# A nanobody against a DUF2605 domain-containing protein

Our target was a DUF2605 domain-containing protein from Cyanophyceae.

Target sequence: MNNSELLKQVLDPLLEDYHYWFDRSQELLESGPLEVISAADQSQLLAQVRDAQAELRAAESLYRLSENEVGIDPKLMAKWHRLLMACADLGLKYRQHRYPAE

Starting nanobody, numbered sequentially along its chain: EVQLVESGGGLVQPGGSLRLSCAASGYTFSTYTMGWYRQAPGKGREFVAAIYTRGITFYADSVKGRFTISRDNSKNTVYLQMNSLRAEDTAVYYCAAFNMGGGGDLYWGQGTQVTVSS

In silico complex, binder last:
Amino acid sequence: MNNSELLKQVLDPLLEDYHYWFDRSQELLESGPLEVISAADQSQLLAQVRDAQAELRAAESLYRLSENEVGIDPKLMAKWHRLLMACADLGLKYRQHRYPAE
Amino acid sequence: EVQLVESGGGLVQPGGSLRLSCAASGYTFSTYTMGWYRQAPGKGREFVAAIYTRGITFYADSVKGRFTISRDNSKNTVYLQMNSLRAEDTAVYYCAAFNMGGGGDLYWGQGTQVTVSS
């Protein structure tokens, strides 16, 4: 397996997951006031998600144009991971607030 | 249902080392991105390290070079090796599991205390 094929095997599923979860995060943050976070913090988080989506598209374009030879900066991916976890935790808090359970 | 149980915390001197473990039970461990987060008193929970299902790792800048995350899928366990510990590493450490390959479920452990003090 050459380097391009190995990189594709690792990155393609990860890129698909980033797109999916940024899209779901955007939908949550745009659905209205979440009440578990201030309106200012919610607006800032939404801006960060939109910036990450733009970064993802740009990095993916370069990756695809290079026929999977050029990878993606691990620091950028770590930033995306941290942002997605913040959004997932917010979603969990929101659901727990709205539907408190035993 | 996924349950996460952290262990390995304790009191250690500055410069010392600890190894945290997080044992997962329940659904398929291999589809989860695993991570460590920490919370110091009066502060928000902050990212420490994460490991993707295929082994890609990410670290907070404050721990890079000192901490190592690893996973053993055969034991459904994720580890955090913490070296060169500092007072500012004092926190409750939480294990997290996020199913990036489906569902979108996020699970948190109960936490294990790490105290770095002379």
């Amino acid at each position: 397996m050459n380097n391009s094929e190995l990189l594709k095997q690792v990155l393609d599923p990860l890129l698909e997951d980033y797109h999916y979860w940024f899209d779901r995060s955007q939908e949550l943050l745009e659905s209205g006031p979440l009440e578990v976070i201030s309106a200012a913090d919610q607006s800032q988080l939404l801006a960060q998600v939109r910036d990450a989506q733009a970064e993802l598209r740009a990095a993916e374009s370069l990756y695809r144009l290079s026929e999977n030879e050029v990878g993606i900066d691990p620091k950028l991916m770590a930033k995306w991971h941290r942002l997605l976890m913040a959004c997932a935790d917010l979603g969990l808090k929101y659901r727990q607030h709205r539907y408190p359970a035993e | 249902e996924v349950q996460l149980v952290e262990s390995g915390g304790g009191l250690v001197q500055p410069g010392g080392s600890l190894r945290l473990s997080c044992a997962a039970s329940g659904y398929t461990f291999s589809t989860y991105t695993m991570g460590w987060y920490r919370q110091a008193p009066g502060k928000g929970r902050e990212f420490v390290a994460a490991i993707y299902t295929r082994g890609i790792t990410f670290y907070a800048d404050s721990v890079k070079g000192r901490f190592t995350i690893s996973r053993d899928n055969s034991k459904n366990t994720v580890y955090l090796q913490m070296n060169s510990l500092r007072a500012e590493d004092t926190a409750v450490y939480y294990c997290a599991a996020f199913n990036m390959g489906g569902g979108g479920d996020l699970y948190w452990g109960q936490g294990t205390q790490v105290t770095v003090s002379s």

All the structures and binding outcomes that follow were computed, and none was measured.

## L106→A

We began in the nanobody's CDR3 with L106→A, which was predicted to bind worse than the starting design. The leucine had rested against target M85, A88 and D89, and with alanine there was no reliable model of the complex. A methyl group was probably too short to cover that stretch of helix. We kept the leucine.

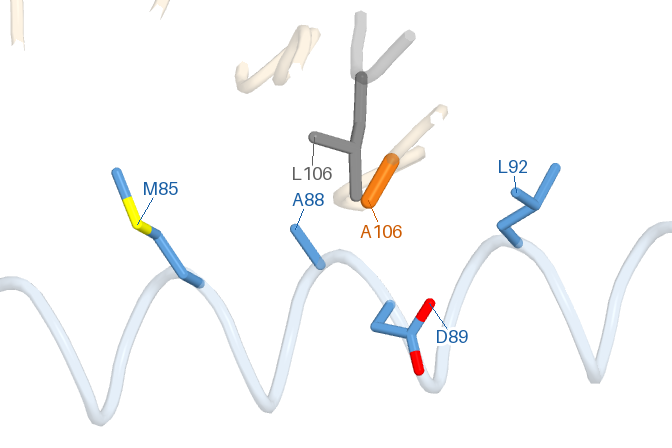
L106→A beside target M85, A88, D89 and L92, with the old side chain in gray, the new one in orange and target residues in blue. Only one of the repeated predictions is pictured each time, with dashes for its possible hydrogen bonds; the text counts only contacts that most of the models share.

## F58→I

In CDR2, F58→I gave a large predicted gain. Isoleucine touched the same target residues as phenylalanine had: M77, A78 and H81. The new contacts appeared elsewhere. Binder R54 hydrogen-bonded to the backbone of target Q9, binder I56 reached target L11, and binder F98 reached target L84.

So why would a smaller side chain help? Perhaps it stayed hydrophobic while letting the rest of the nanobody settle closer. This variant became the parent sequence, the best so far and the basis for further mutations.

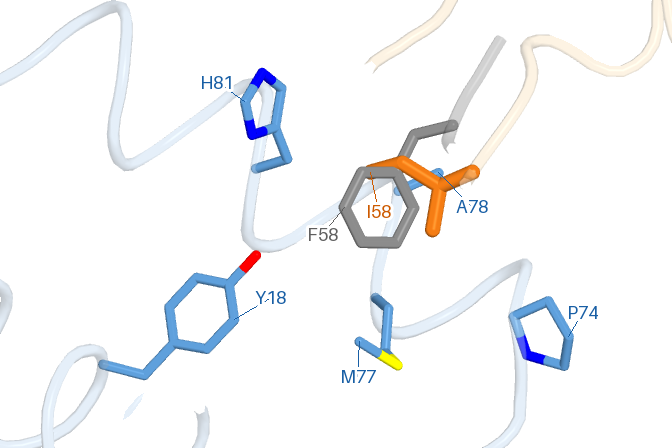
F58→I with target Y18, P74, M77, A78 and H81.

## I58→Y

At the same position, I58→Y was a far poorer predicted binder. Isoleucine's fit against target M77, A78 and H81 gave way to an uncertain placement of the whole nanobody. Tyrosine brought back the ring and added a hydroxyl, plausibly too much bulk and polarity for this spot. Isoleucine stayed.

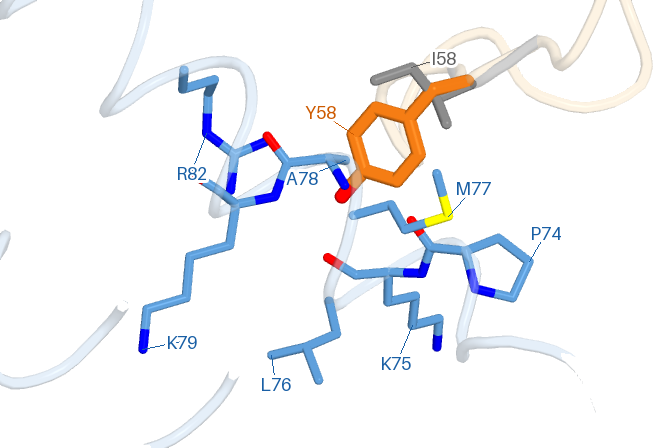
I58→Y laid onto the earlier design's pose, near target P74, M77, A78 and R82.

## I56→M/M100→D

Next came I56→M/M100→D, in CDR2 and CDR3, and it was predicted to bind much worse. In the parent sequence, I56 had touched target V10, L11 and M77. Binder M100 had lain against target L14, D17, Y18 and L84, with its backbone hydrogen-bonded to target W21.

The variant had no dependable pose. An aspartate among hydrophobic groups, next to the target's acidic D17, was a reasonable suspect, but we could not separate its effect from that of the methionine at 56. Neither mutation was retained.

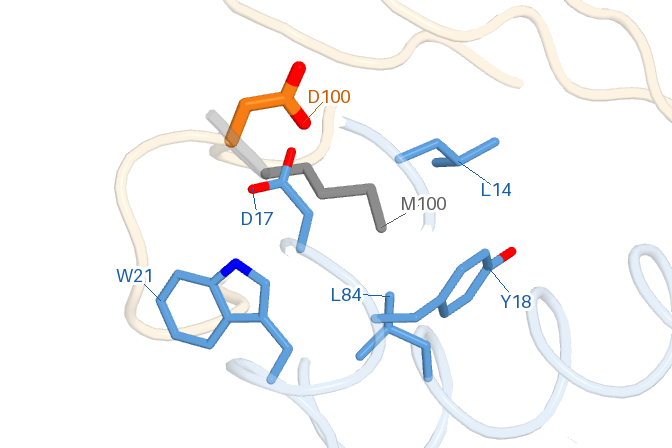
M100→D laid onto the earlier design's pose, among target L14, D17, Y18, W21 and L84.

## I56→R/F98→M

The pair I56→R/F98→M brought a large predicted loss, and the complex could not be modelled with confidence. Arginine put a charge where isoleucine had met the target's nonpolar V10, L11 and M77. In CDR3, methionine replaced a ring that had contacted target W21, L84, M85 and A88. Either could have disrupted hydrophobic packing, and we dropped both.

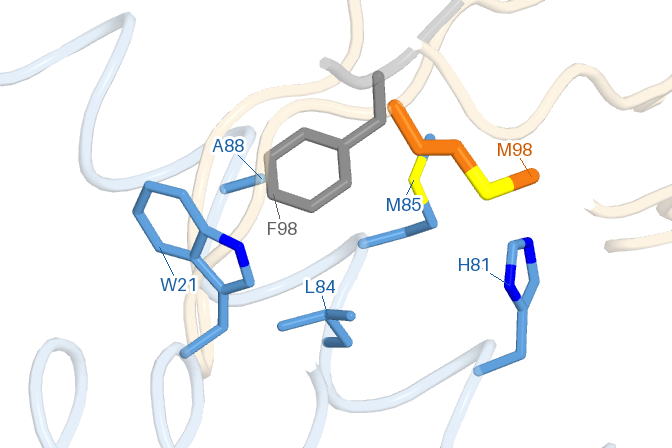
F98→M laid onto the earlier design's pose, with target W21, H81, L84, M85 and A88.

## I58→E

With I58→E, the nanobody was expected to be a much weaker binder. No convincing arrangement replaced the isoleucine's contacts with target M77, A78 and H81. Burying a carboxylate against methionine and alanine means stripping away its water with little in return, which may explain the result. The parent sequence stood.

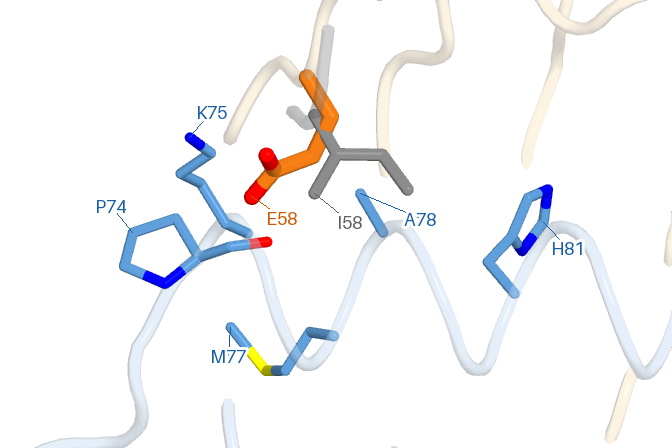
I58→E near target P74, K75, M77, A78 and H81.

## T33→I

Moving to CDR1, T33→I was predicted to bind worse. Both threonine and isoleucine only grazed target H81, so the extra hydrophobic surface found little to cover. Elsewhere, binder M100 gained packing against target W21 but lost target L14, and binder I56 lost target L11. The larger side chain may have nudged the neighboring loops, although its own contacts did not explain the loss. We left threonine in place.

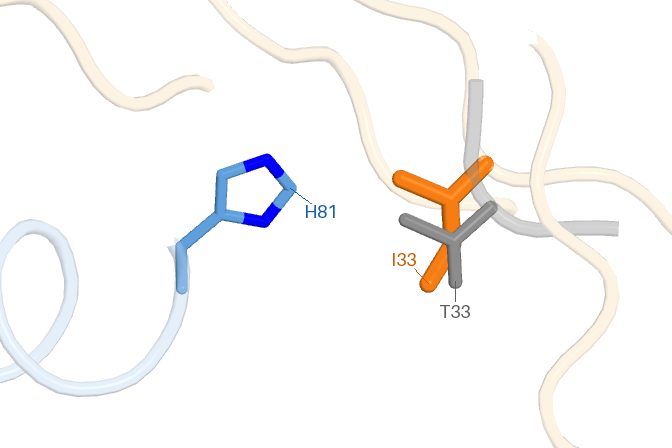
T33→I beside target H81.

## Y52→I/G104→D

Combining Y52→I in CDR2 with G104→D in CDR3 produced a far poorer predicted binder, with no trustworthy pose. The tyrosine had done two jobs, packing against target L14 and Y18 and hydrogen-bonding to target Y18 and H81. Isoleucine's side chain could not make those bonds. The glycine had only brushed target W21, but aspartate added charge and restricted the loop. With the blame unresolved, both mutations were set aside.

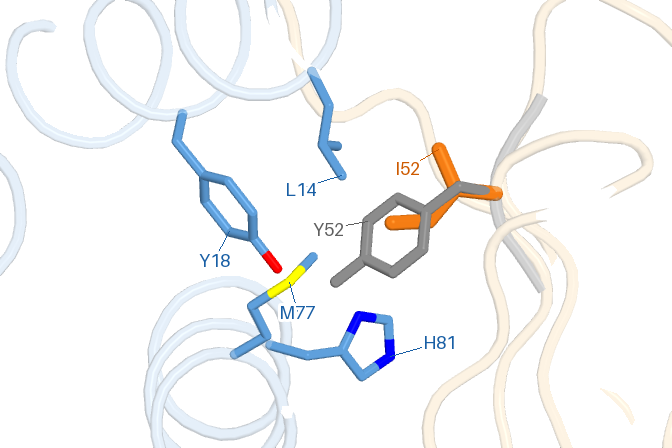
Y52→I laid onto the earlier design's pose, with target L14, Y18, M77 and H81.

## G102→Y

The CDR3 mutation G102→Y led to a large predicted loss. Glycine had hardly met target W21, whereas tyrosine made real contact with target Y20. However, binder W108, in the framework, lost its hydrogen bond to target D89. One reading is that accommodating the ring shifted the nanobody at a cost the new contact could not repay. This variant went no further.

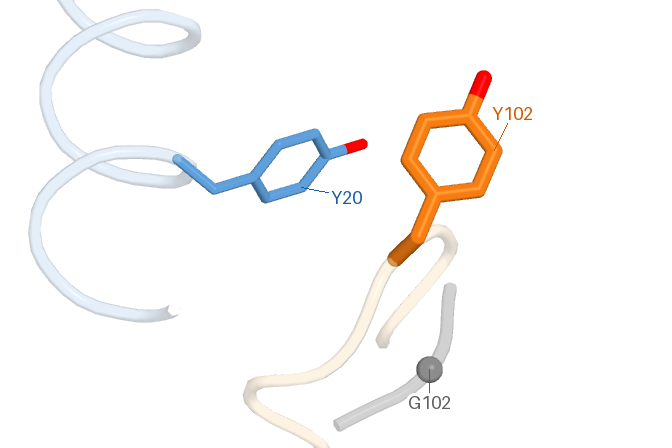
G102→Y next to target Y20.

## F98→W

Also in CDR3, F98→W was a better predicted binder. Tryptophan kept phenylalanine's partners, target W21, L84, M85 and A88, and binder M100 now packed against target W21 too. The hydrogen bond from binder R54 to the target's Q9 backbone disappeared. The broader ring probably filled this hydrophobic patch more completely, enough to outweigh that bond. The parent sequence now carried F58→I/F98→W.

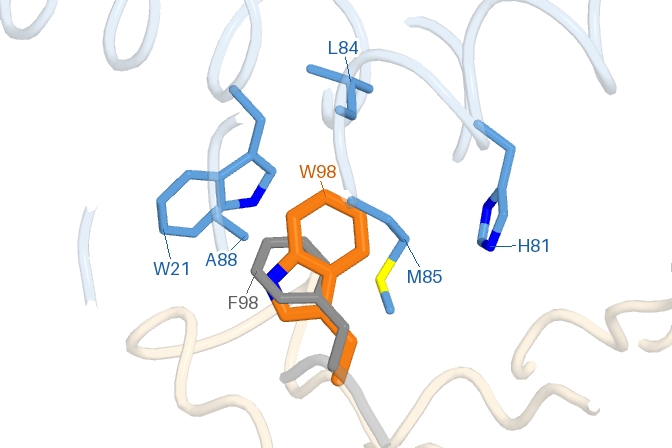
F98→W among target W21, H81, L84, M85 and A88.

## W98→I

The variant W98→I was predicted to bind much worse. Isoleucine still touched target W21 and M85 but no longer reached L84 or A88, and a new contact between binder I56 and target L14 did not compensate. Notice that the residue favored at 58 fared badly here. Hydrophobicity alone seemed insufficient at 98, where a broad ring could span the patch. Tryptophan remained.

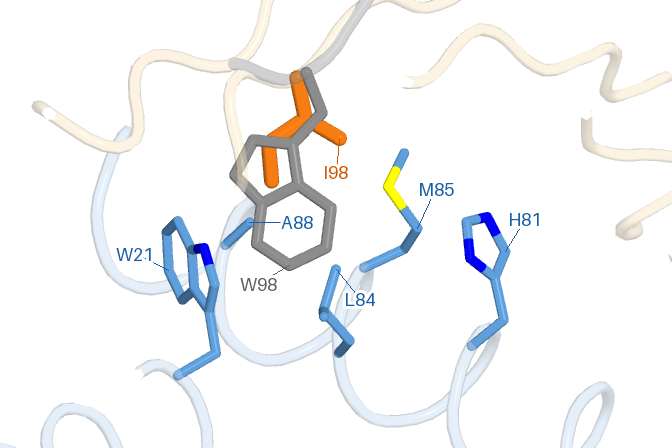
W98→I among target W21, H81, L84, M85 and A88.

## A50→V/G102→R

Together, A50→V in CDR2 and G102→R in CDR3 gave a predicted gain. Valine, like alanine, sat against target H81. Where glycine had just skimmed target W21, arginine packed against target Y20 and formed a salt bridge with target D17. Binder R54 recovered its bond to the target's Q9 backbone, and binder W98 picked up target H81, while binder I58 lost it.

Tyrosine at 102 had also reached target Y20, so the complementary charge was an attractive explanation. But valine may have tightened the packing, and neither mutation was tested alone. Both joined the parent sequence.

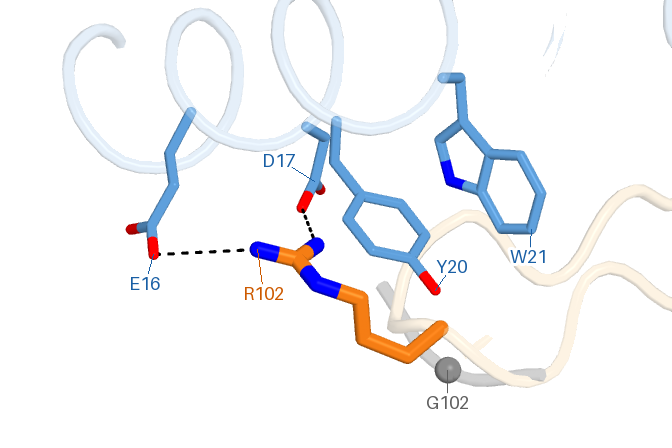
G102→R with target E16, D17, Y20 and W21.

## G103→Y/G104→F

Further along CDR3, G103→Y/G104→F was expected to be a much weaker binder. Both glycines had made only glancing contact with target W21. Tyrosine did no more, while phenylalanine packed against target W21 and A88. Meanwhile, binder W98 lost target A88, and binder Y52 lost its packing against target Y18 and H81. The added rings may have crowded established contacts or stiffened the loop. We kept both glycines.

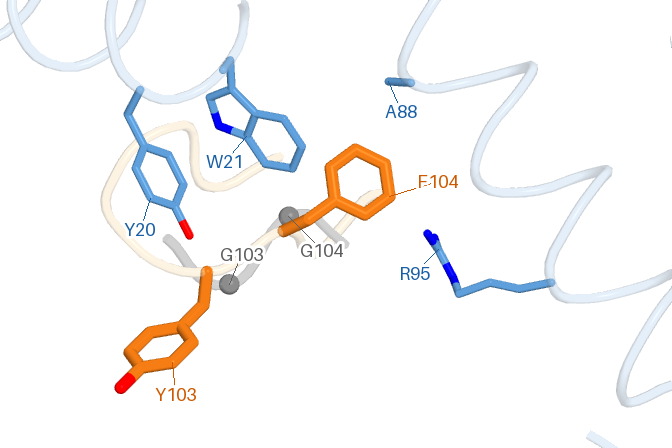
G103→Y/G104→F near target Y20, W21, A88 and R95.

## Y52→L

Back in CDR2, Y52→L caused a large predicted loss. Leucine held on to target L14 but gave up tyrosine's packing and hydrogen bonds with target Y18 and H81. The effects spread: in the binder's framework, Y37 lost a hydrogen bond to target H81 and F47 lost its packing there, while binder I56 lost target L11.

This single mutation suggested that the tyrosine's ring and hydroxyl helped organize the surrounding interface. Tyrosine was retained.

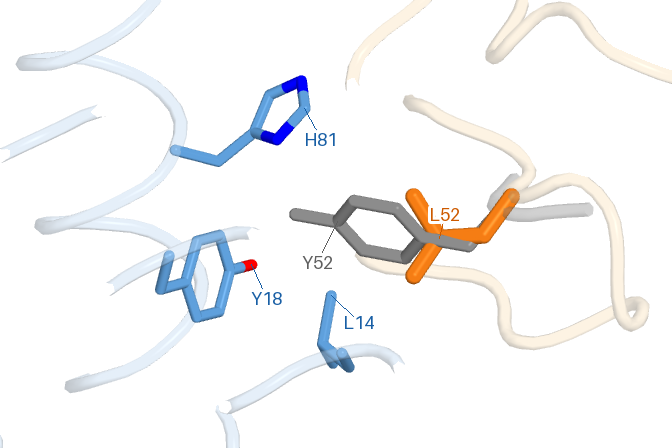
Y52→L beside target L14, Y18 and H81.

## G103→F

On its own, G103→F was a far poorer predicted binder. Glycine had scarcely reached target W21, and phenylalanine spread across target W21, R24, S25 and L28. Yet binder R102 lost its salt bridge to target D17, binder W98 lost target A88, and binder Y52 stopped packing against target H81.

As with the previous aromatic pair, new surface came at the expense of existing contacts, perhaps because the loop needed glycine's flexibility. The parent sequence was unchanged.

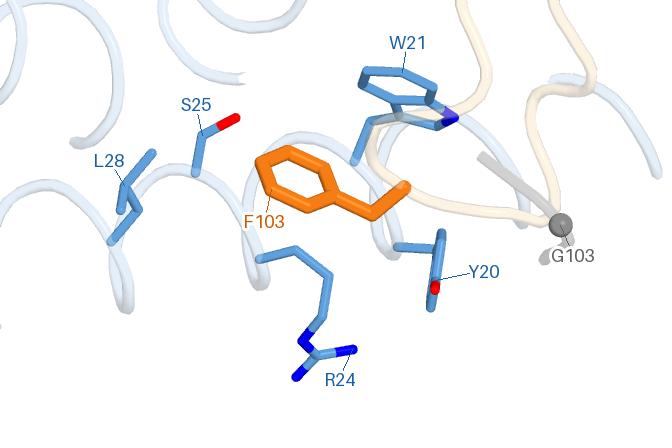
G103→F with the old binder laid onto the new pose, beside target Y20, W21, R24, S25 and L28.

## Y52→T/I58→M

The CDR2 pair Y52→T/I58→M was predicted to bind much worse and yielded no credible complex. Threonine has a hydroxyl, but was probably too short to reproduce tyrosine's contacts with target L14, Y18 and H81. Methionine replaced the branched side chain that had met target M77 and A78. The leucine result made position 52 a likely culprit, though methionine's share was unknown. We adopted neither.

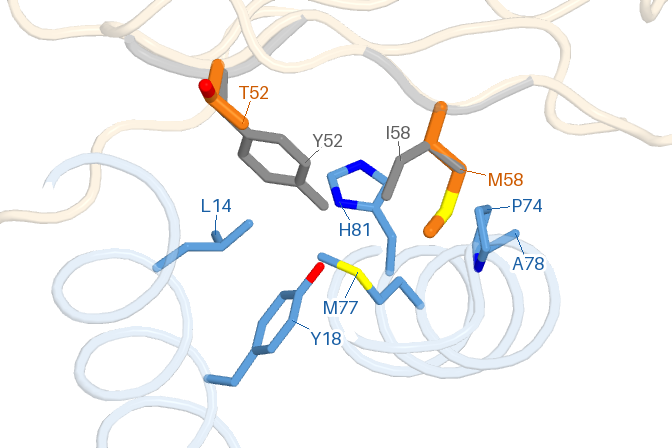
Y52→T/I58→M laid onto the earlier design's pose, with target L14, Y18, P74, M77, A78 and H81.

## V50→Y

Elsewhere in CDR2, V50→Y came with a large predicted loss. Tyrosine kept valine's contact with target H81 and extended to target M85. However, binder Y37 lost its hydrogen bond to target H81, binder F47 lost its packing against that histidine, and binder Y52 no longer packed against target Y18. A space that accommodated alanine or valine was apparently too tight for a ring. Valine stayed.

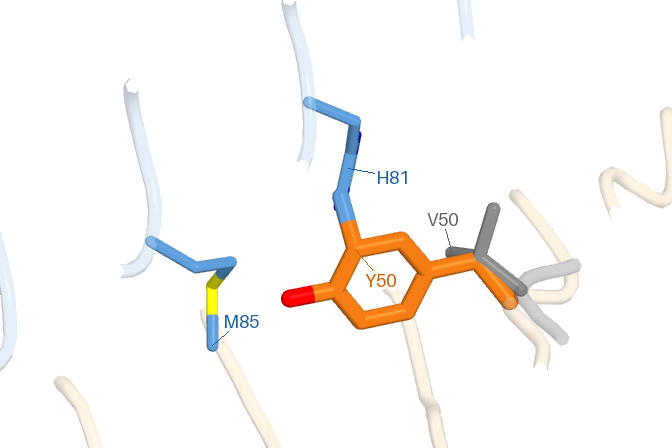
V50→Y with target H81 and M85.

## What this target wants from a binder

The best design overall carried A50→V/F58→I/F98→W/G102→R. It was a far better predicted binder than the starting nanobody, with a confidently modelled interface.

Final sequence: EVQLVESGGGLVQPGGSLRLSCAASGYTFSTYTMGWYRQAPGKGREFVAVIYTRGITIYADSVKGRFTISRDNSKNTVYLQMNSLRAEDTAVYYCAAWNMGRGGDLYWGQGTQVTVSS

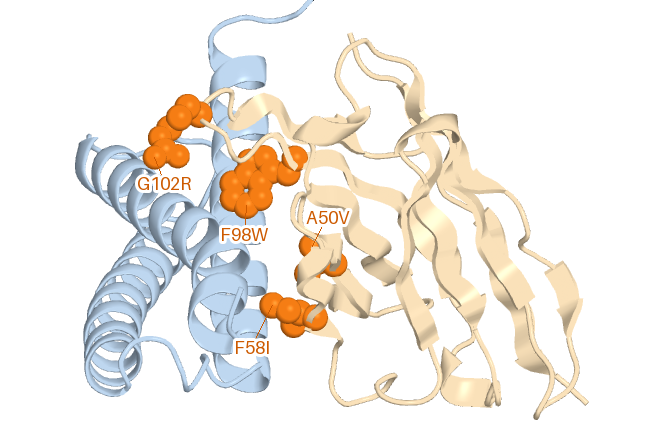
The whole final complex, with the target in pale blue, the binder in pale orange and side chains that differ from the start as orange spheres.

The predictions favored hydrophobic side chains sized to each part of the target's helices. Binder position 98 did best with tryptophan across target W21, H81, L84, M85 and A88. Position 58 preferred compact isoleucine against target M77 and A78, and leucine at 106 was favored over alanine against target M85, A88 and D89. Binder I56 covered target V10, L11 and L14, and binder M100 met target L14, D17, Y18 and W21, though both were changed only in pairs.

Around target H81, the models favored tyrosine at binder position 52, bonding to target Y18 and H81, and a small residue at 50, alongside framework Y37 and F47. Polar links completed the interface: binder R54 to the target's Q9 backbone, binder W108 to target D89, and binder R102 to target D17, the last introduced together with V50.

The predictions argued against shrinking binder positions 52, 98 or 106, placing charge on the hydrophobic patches, enlarging T33 to isoleucine, or putting aromatic rings at 50, 58 or 102 to 104. Above all, they favored additions that left the central contacts intact.